# Changing a minibinder against a Streptococcaceae relaxase

The target is a relaxase/mobilization nuclease domain-containing protein from Streptococcaceae.

Target sequence: MVVVVKTMQIKTPERLTRSVKYILNPKKTNVPYVETEKDFPVTFTEDKKLMQLVSGHQISNVNYADQEFFLTKIMANASNGNPDNSDMNNPNRVMAHHIVQSFAPDENLTPEEIHELGRKTVLELTGGDHEFIVATHVDQDHRHNVRPDRVLSQVV

Starting binder: QELTTEELQEELRKVMRGAMILIATYGGFPGPFPPGEEADDDDDDERLRALVAQASLRVLARARRRQ

Here is the predicted structure of the unmutated complex.
């Protein structure tokens, strides 16, 4: 078992906001700063002791990704003239997919590698045509050991 | 069953229907579900999980070859 994937549908704006805040939790996404070549944007503290493993695609600010997703959905519905059913009026419409991608511990991936793999996975799937955010979570019980096999990340 | 990149993207479009994508990544055993939530288990979610798993393995294999 190399990778395990879980998915959840987000059907309300309130759930979207909650899920975005959940995955961006700095207690789970901050890792020791590593000077690396940047395949993705990096956010770090002013003293450069920590960096946050969160990033977006076609998203201006990950901290407001819930608002950006919501606006994108509204604008798409307006452009279509709501020919089927107004997605915003459909209680079963899916606003976003929350994907959990988990790599096996014996793959020996660093948190940075895991984050990059998450980004590349969605780019492979979408060709870059979807807004998304990626967050990589580090298990607090294993922060003392700095072991990549205990890194947790979730997409909301 | 191995899809081409174009086939993968076409199958994804069928299940996404304009929804947005949030992804969390883990370097460990199955990550926790979001608080208070359980996975939805309809046919579209089952297909999405399979597509994501296939893409995950593909990008991991590429990363290993470059090392």
């Amino acid at each position: 078992m190399v990778v395990v994937v879980k998915t959840m549908q987000i059907k309300t704006p309130e759930r979207l906001t909650r899920s975005v805040k959940y995955i961006l939790n700095p207690k789970k996404t901050n890792v020791p700063y590593v000077e690396t070549e940047k395949d993705f944007p990096v956010t770090f503290t002013e003293d450069k002791k920590l960096m946050q493993l969160v990033s977006g695609h076609q998203i201006s600010n990950v901290n407001y990704a819930d608002q950006e997703f919501f606006l994108t959905k509204i604008m798409a519905n307006a452009s279509n003239g709501n020919p089927d059913n107004s997605d915003m009026n459909n209680p079963n419409r899916v606003m976003a997919h929350h994907i959990v991608q988990s790599f096996a511990p014996d793959e020996n991936l660093t948190p940075e590698e895991i984050h990059e793999l998450g980004r590349k996975t969605v780019l492979e799937l979408t060709g870059g045509d979807h807004e998304f955010i990626v967050a990589t979570h580090v298990d607090q019980d294993h922060r003392h050991n700095v072991r990549p096999d205990r890194v947790l990340s979730q997409v909301v | 069953q191995e899809l081409t990149t174009e086939e993968l993207q076409e199958e994804l479009r069928k299940v996404m229907r304009g929804a947005m994508i949030l992804i969390a990544t883990y370097g460990g055993f199955p990550g926790p579900f979001p608080p208070g939530e359980e996975a939805d288990d309809d046919d579209d979610d089952e297909r999405l999980r399979a597509l994501v798993a296939q893409a995950s393995l593909r990008v991991l294999a590429r990363a290993r070859r470059r090392q």

All structures here, and all verdicts on whether binding rises, falls or holds, are computed rather than measured.

## p.Leu60Val

In summary, p.Leu60Val is predicted to be neutral. In the binder's second helix, leucine rests against target Phe103 and Leu109. Valine keeps Phe103 and meets target Val2 and Leu117, so a smaller hydrophobic residue seems adequate. Neutral changes are not carried forward, and the starting design remains the running best.

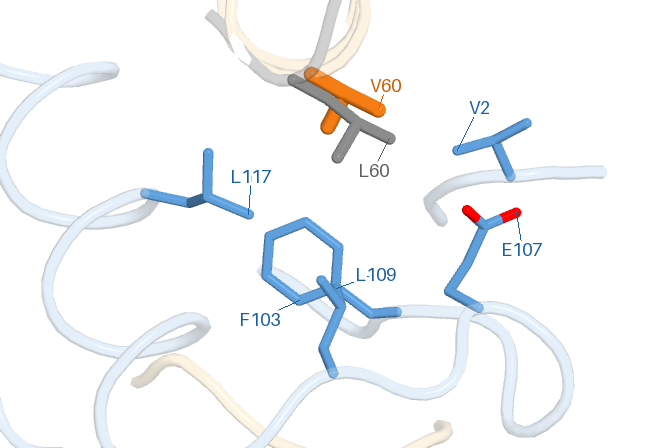
p.Leu60Val, with the old side chain gray, the new one orange, and target residues including Phe103, Leu109 and Leu117 blue. In every panel, a dashed line is a polar contact in that particular model; some don't hold up in repeat predictions, and the text doesn't count them.

## p.Leu22Ile/p.Asp45Asn

Swap in p.Leu22Ile/p.Asp45Asn and predicted binding stays about level. On the binder's strand, isoleucine preserves leucine's backbone hydrogen bonds to target His97 and Ile99. In the second helix, Asn45 bonds to target Thr7 where aspartate bonded to Gln9, apparently an even trade.

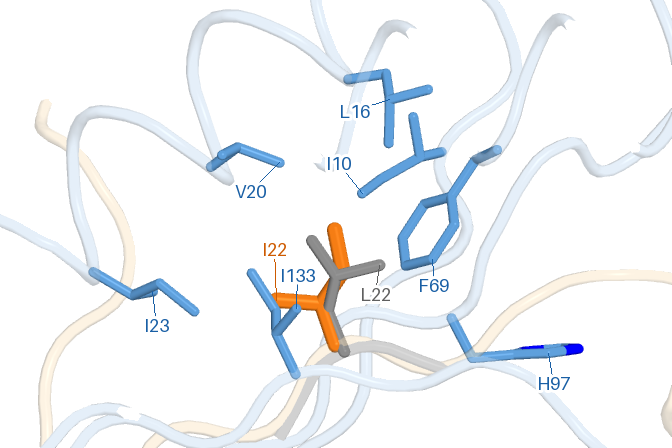
p.Leu22Ile among target Ile23, Phe69 and Ile133.

## p.Phe33Val

The loop change p.Phe33Val leaves modelled binding as it is. Phenylalanine lies against target Lys6, whereas valine only grazes target Tyr22, suggesting that the ring's contact is dispensable.

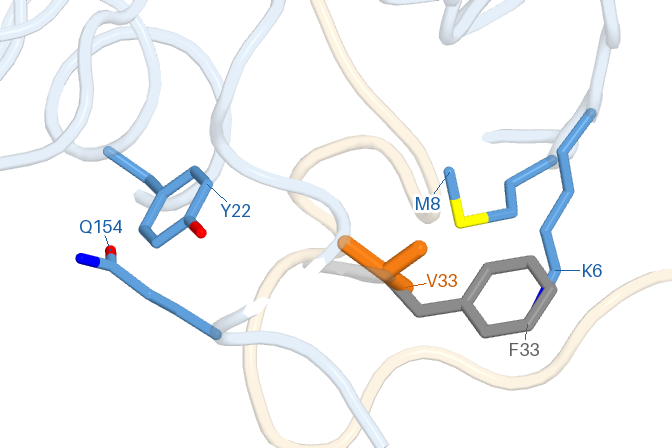
p.Phe33Val with target Lys6, Met8 and Tyr22.

## p.Pro34Ile/p.Asp45Arg

If p.Pro34Ile/p.Asp45Arg is made, binding is expected to be largely untouched. Ile34 extends proline's loop contact with target His98 to Met8 and Val100, while residue 45 switches from target Gln9 to Thr7. Losses elsewhere, including binder Glu37's salt bridge to target Arg18, may offset the added packing.

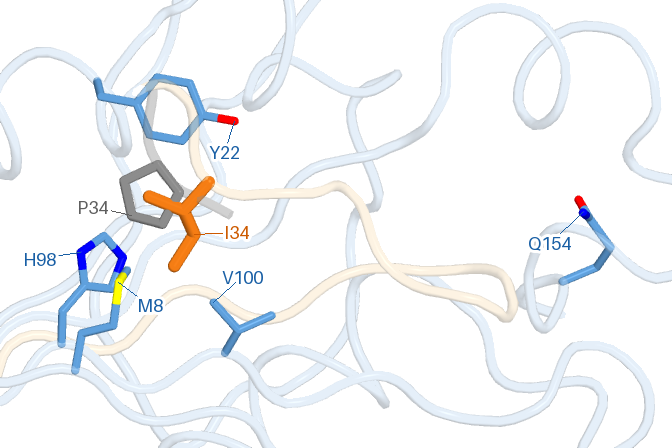
p.Pro34Ile beside target Met8, His98 and Val100.

## p.Ala19Leu/p.Gly28Lys

The computed verdict on p.Ala19Leu/p.Gly28Lys is neutral. Loop residue 19 leaves target Val94 and His130 for Phe69 and Glu131, gaining backbone bonds to Met95 and His97. Beyond the binder's strand, Lys28 loses glycine's backbone bond to target Phe103, so the effects may cancel.

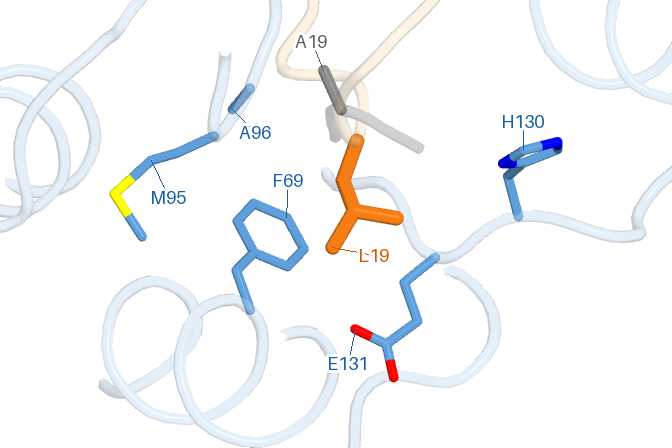
p.Ala19Leu near target Phe69 and Glu131, with the old binder laid onto the new pose.

## p.Leu12Lys/p.Leu22Lys

With p.Leu12Lys/p.Leu22Lys, the variant is predicted to bind much like the running best. In the first helix, Lys12 gives up most of leucine's packing against target Leu125 and Thr126. Binder Lys22 still meets target Phe69 and Ile133 but loses its backbone bonds. The contacts do not explain why these losses cost so little.

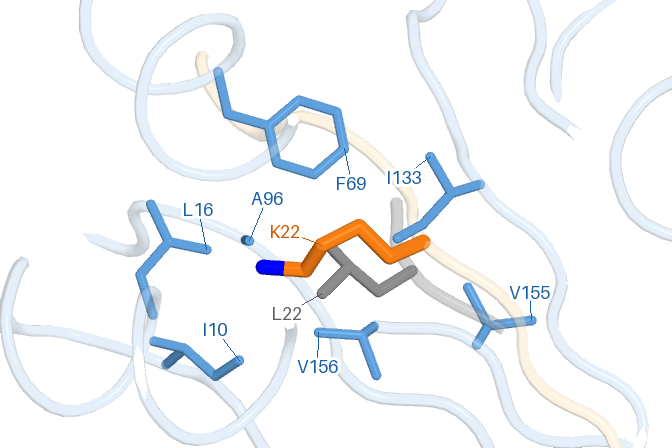
p.Leu22Lys with target Leu16, Phe69 and Ile133.

## p.Ile21Arg/p.Tyr26Asn

On the strand, p.Ile21Arg/p.Tyr26Asn leaves computed binding about the same. Residue 21 moves from target Val122 and Phe132 to Ala96 and Val156, while residue 26 retains only target Ser102 and Val151. Both lose backbone bonds, with no evident compensation.

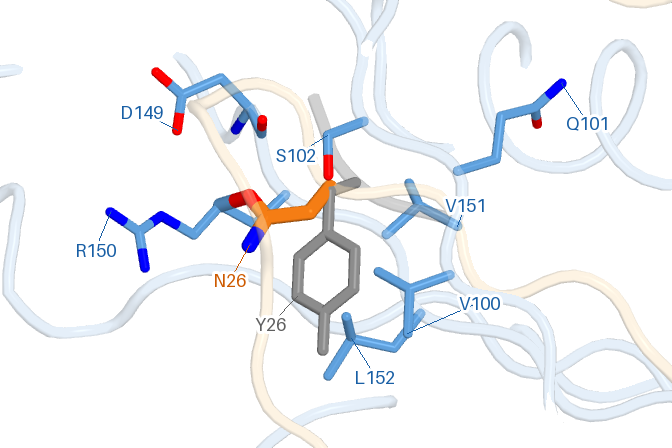
p.Tyr26Asn near target Val100, Ser102 and Val151.

## p.Phe33Trp

If p.Phe33Trp is introduced, predicted binding hardly moves. The larger ring keeps target Lys6 and adds Thr7, Met8, His98 and Val100. Since valine also ties, side-chain size seems to matter little at this loop position.

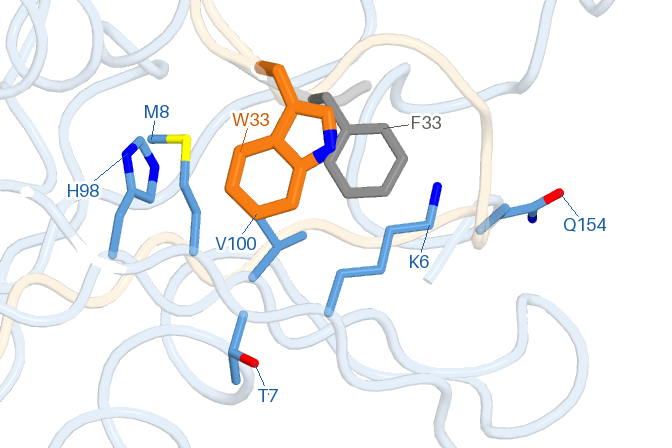
p.Phe33Trp against target Lys6, Met8 and His98.

## p.Tyr26Ile

Overall, p.Tyr26Ile is modelled as neutral. Isoleucine loses tyrosine's backbone bonds to target Gln101 and Phe103 and settles against Pro111, Ile114 and Leu152. New backbone bonds from binder Leu22 and Ala24 to target Ile133 and Ala135 suggest that the strand compensates by pairing differently.

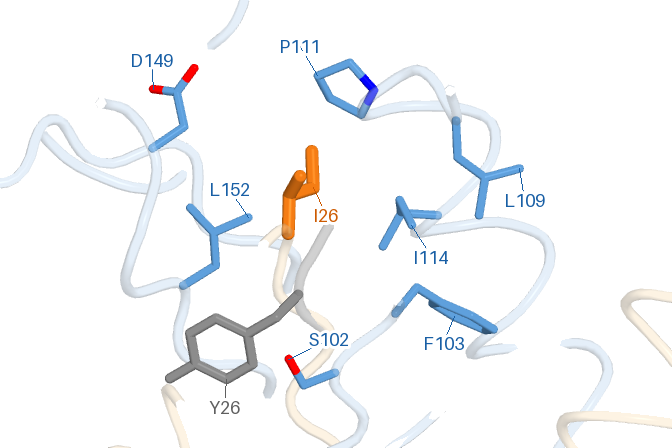
p.Tyr26Ile with target Pro111, Ile114 and Leu152.

## p.Phe29Glu/p.Leu57Asn

Put in p.Phe29Glu/p.Leu57Asn and expected binding roughly matches the running best. Loop residue 29 only skims the target in either form. In the second helix, Asn57 loosens leucine's hold on target Val2 and Val3, apparently a minor contact.

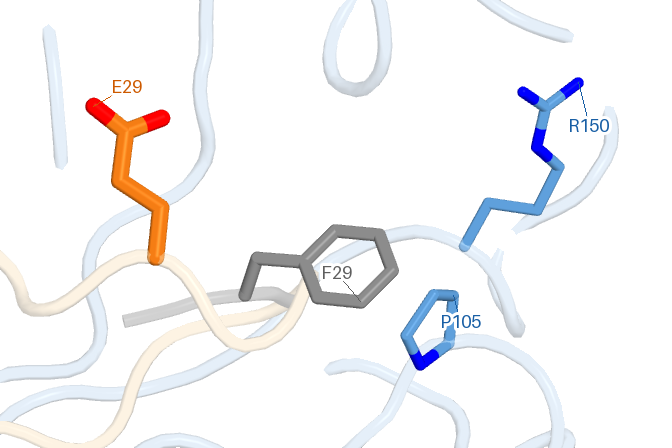
p.Phe29Glu with target Pro105 and Arg150.

## p.Ala55Ser/p.Leu60Lys

In the second helix, p.Ala55Ser/p.Leu60Lys greatly weakens predicted binding and is discarded. Beforehand, Ala55 sits against target Glu124 and Leu125, and Leu60 against target Phe103 and Leu109. The variant cannot be placed reliably, so its contacts are unknown. Burying a hydroxyl or a charge against these largely hydrophobic patches is plausibly costly, but neither change is tested alone.

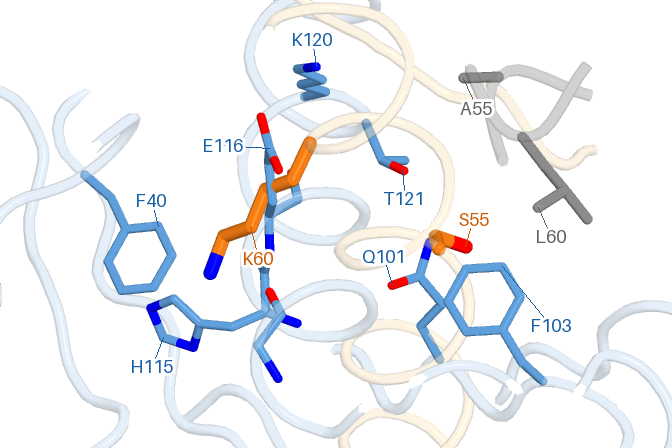
p.Ala55Ser/p.Leu60Lys laid onto the earlier design's pose, with target Phe103, Lys120 and Thr121.

## p.Ile21Thr/p.Ser56Thr

If p.Ile21Thr/p.Ser56Thr is made, modelled binding holds roughly steady. Strand residue 21 loses target Val122 and Phe132. In the second helix, Thr56 keeps serine's hydrogen bond to target Gln101 and adds packing against Phe103, which may compensate.

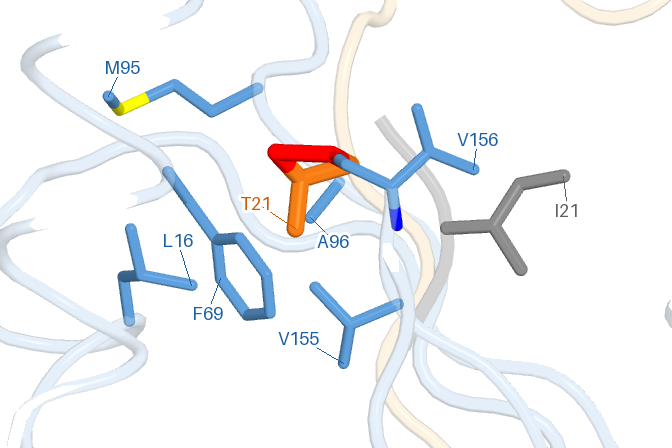
p.Ile21Thr near target Phe69 and Ala96, with the old binder laid onto the new pose.

## p.Thr25Ala

The prediction for p.Thr25Ala is a neutral change. On the strand, threonine hydrogen-bonds to target Ala135, Thr136 and Ser153, whereas alanine makes only glancing contacts. That loss leaves the tie unexplained.

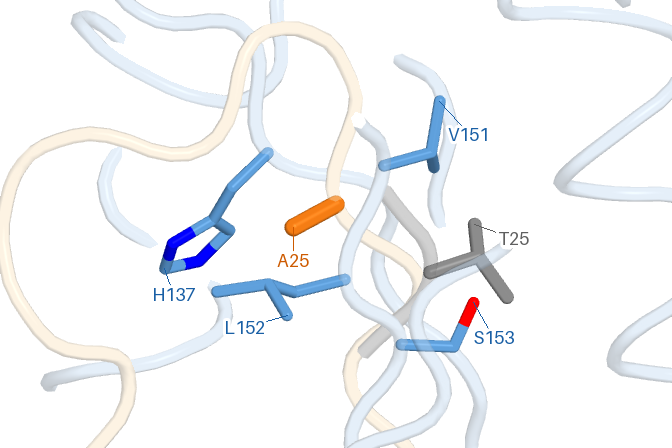
p.Thr25Ala near target His137 and Ser153, with the old binder laid onto the new pose.

## p.Ile23Leu

Swap in p.Ile23Leu and the result is a stronger predicted binder, which becomes the running best. Isoleucine nestles among target Ile99, Val122 and Val134, with backbone bonds to Ile133, Ala135 and Val155. Leucine instead bonds to target Ile99 and Gln101 and touches target Ile23 and His137. Moving the side chain's branch away from the backbone may let the strand settle more favorably.

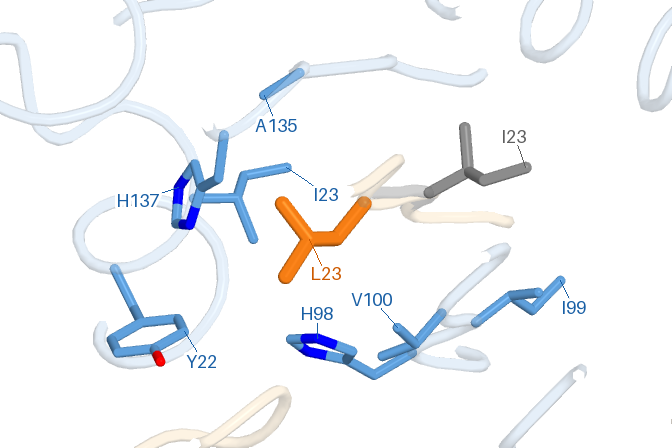
p.Ile23Leu near target Ile23, Ile99 and His137, with the old binder laid onto the new pose.

## p.Leu12Val

In the first helix, p.Leu12Val strengthens computed binding and joins p.Ile23Leu in the running best. Leucine touches target Leu125 and Thr126. Valine keeps only Leu125, while binder Met20 picks up target Thr126, so the shorter side chain may make room for another residue.

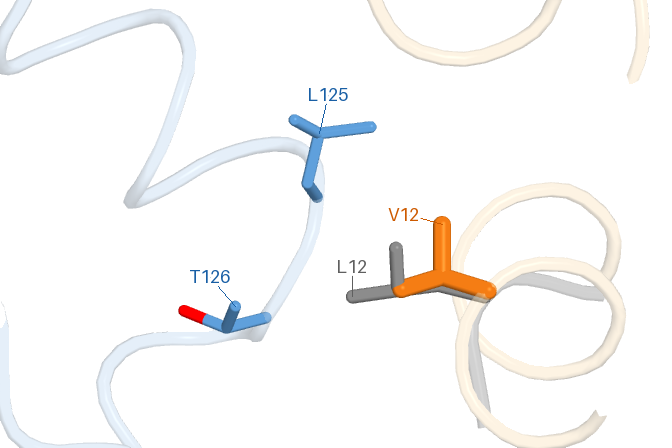
p.Leu12Val beside target Leu125 and Thr126.

## p.Phe29Glu

If p.Phe29Glu is added alone, binding is expected to stay about the same, so it is not kept. In the running best, Phe29 now lies against target Val3, Val4 and Ser102 through Ala104. Glutamate finds no lasting partner, though rearranged bonds at binder Thr25 may make up the difference.

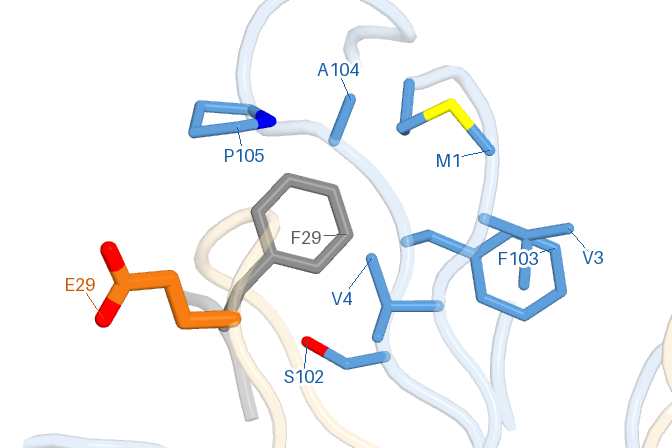
p.Phe29Glu with target Val3, Ser102 and Phe103.

## p.Leu23Met/p.Arg58Leu

In sum, p.Leu23Met/p.Arg58Leu is a predicted setback and is dropped. Methionine shifts residue 23's backbone pairing from target Ile99 and Gln101 back to Ile133 and Ala135. In the second helix, Leu58 still touches target Glu124 but cannot form arginine's salt bridge. Either change could be responsible.

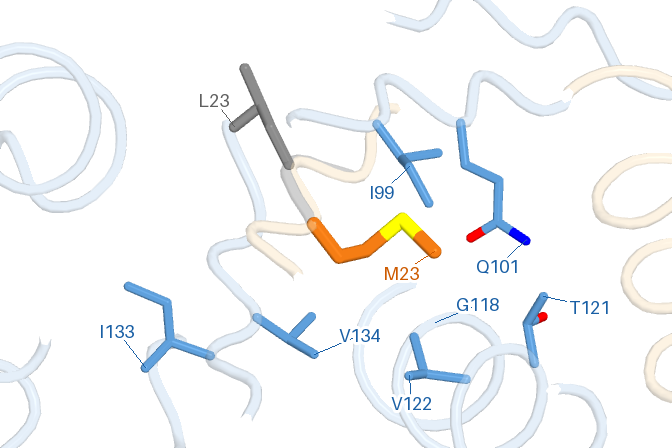
p.Leu23Met among target Ile99, Val122 and Val134.

## p.Met20Pro/p.Ala63Phe

Bring in p.Met20Pro/p.Ala63Phe and modelled binding ends up stronger, so both are carried forward. Just before the strand, residue 20 leaves target Ile99, Val122, Leu125 and Thr126 for Phe69, Met95, Ala96 and Glu131, with a backbone bond to His97. In the second helix, Ala63 scarcely reaches target Leu117, whereas phenylalanine covers it along with Glu113 and Glu116. Proline may stiffen the loop and the aromatic ring may bury more surface, but their contributions cannot be separated.

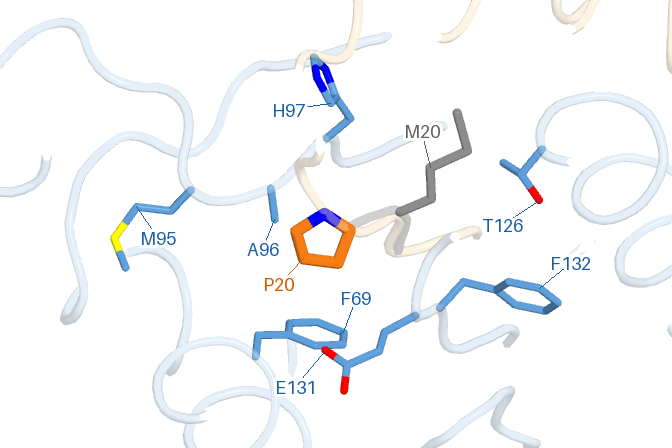
p.Met20Pro near target Phe69, Ala96 and His97.

## p.Met16Leu/p.Phe29Glu

The pair p.Met16Leu/p.Phe29Glu strengthens predicted binding and is kept. In the first helix, leucine touches target His97 and His130 just as methionine does, and loop residue 29 only brushes target Ser102 before and after. These contacts do not explain the gain. Although p.Phe29Glu is neutral alone, that result comes from a different running best, so leucine cannot take sole credit.

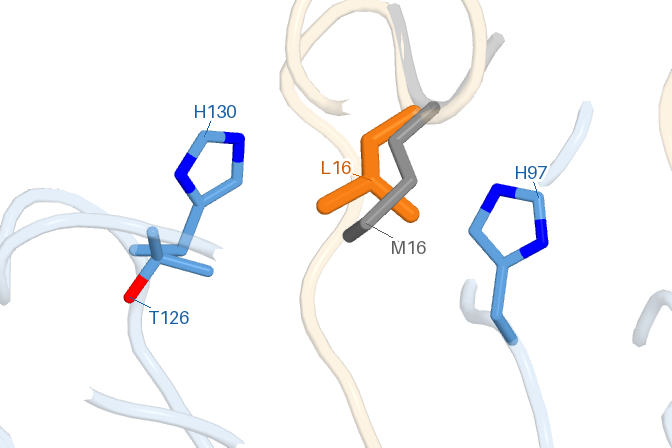
p.Met16Leu beside target His97, Thr126 and His130.

## The resulting design

The overall best carries p.Leu12Val/p.Met16Leu/p.Met20Pro/p.Ile23Leu/p.Phe29Glu/p.Ala63Phe. It has a confidently modelled interface and is predicted to bind far better than the start.

Final binder: QELTTEELQEEVRKVLRGAPILLATYGGEPGPFPPGEEADDDDDDERLRALVAQASLRVLARFRRRQ

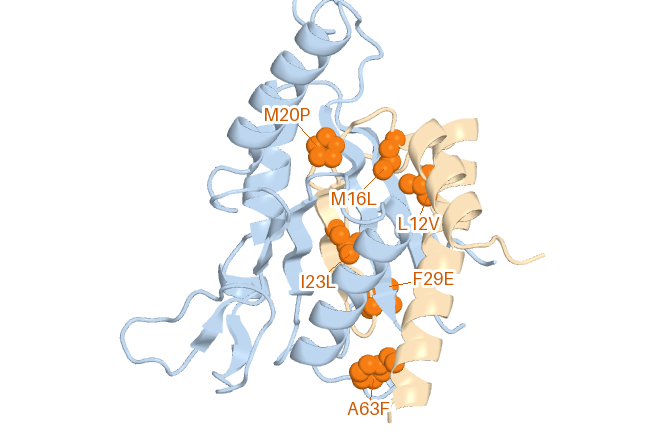
The final complex, with the target pale blue, the binder pale orange and side chains that differ from the start as orange spheres.

## What this target wants from a binder

The predictions favor a binder strand, residues 21–26, whose backbone pairs with target His97–Phe103 on one side and Glu131–His137 on the other. Hydrophobic side chains at binder positions 21–23 supply packing, although 21 and 22 tolerate polar replacements in the pairs tried. Leucine is preferred at 23. It pairs with target Ile133 and Ala135 in the final model, so its benefit cannot be tied to one strand arrangement.

Ahead of the strand, the models favor the smaller valine at binder position 12, with Leu16 and Pro20 each supported as part of a pair. Along the second helix, they favor nonpolar Ala55, Leu60 and Phe63 facing target Leu125, Phe103 and Leu117 respectively, and positively charged Arg58 and Arg62 beside target Glu124.

The combinations to avoid are serine at binder position 55 with lysine at 60, and methionine at 23 with leucine at 58. Extra bulk at loop position 33 adds contacts but no predicted affinity.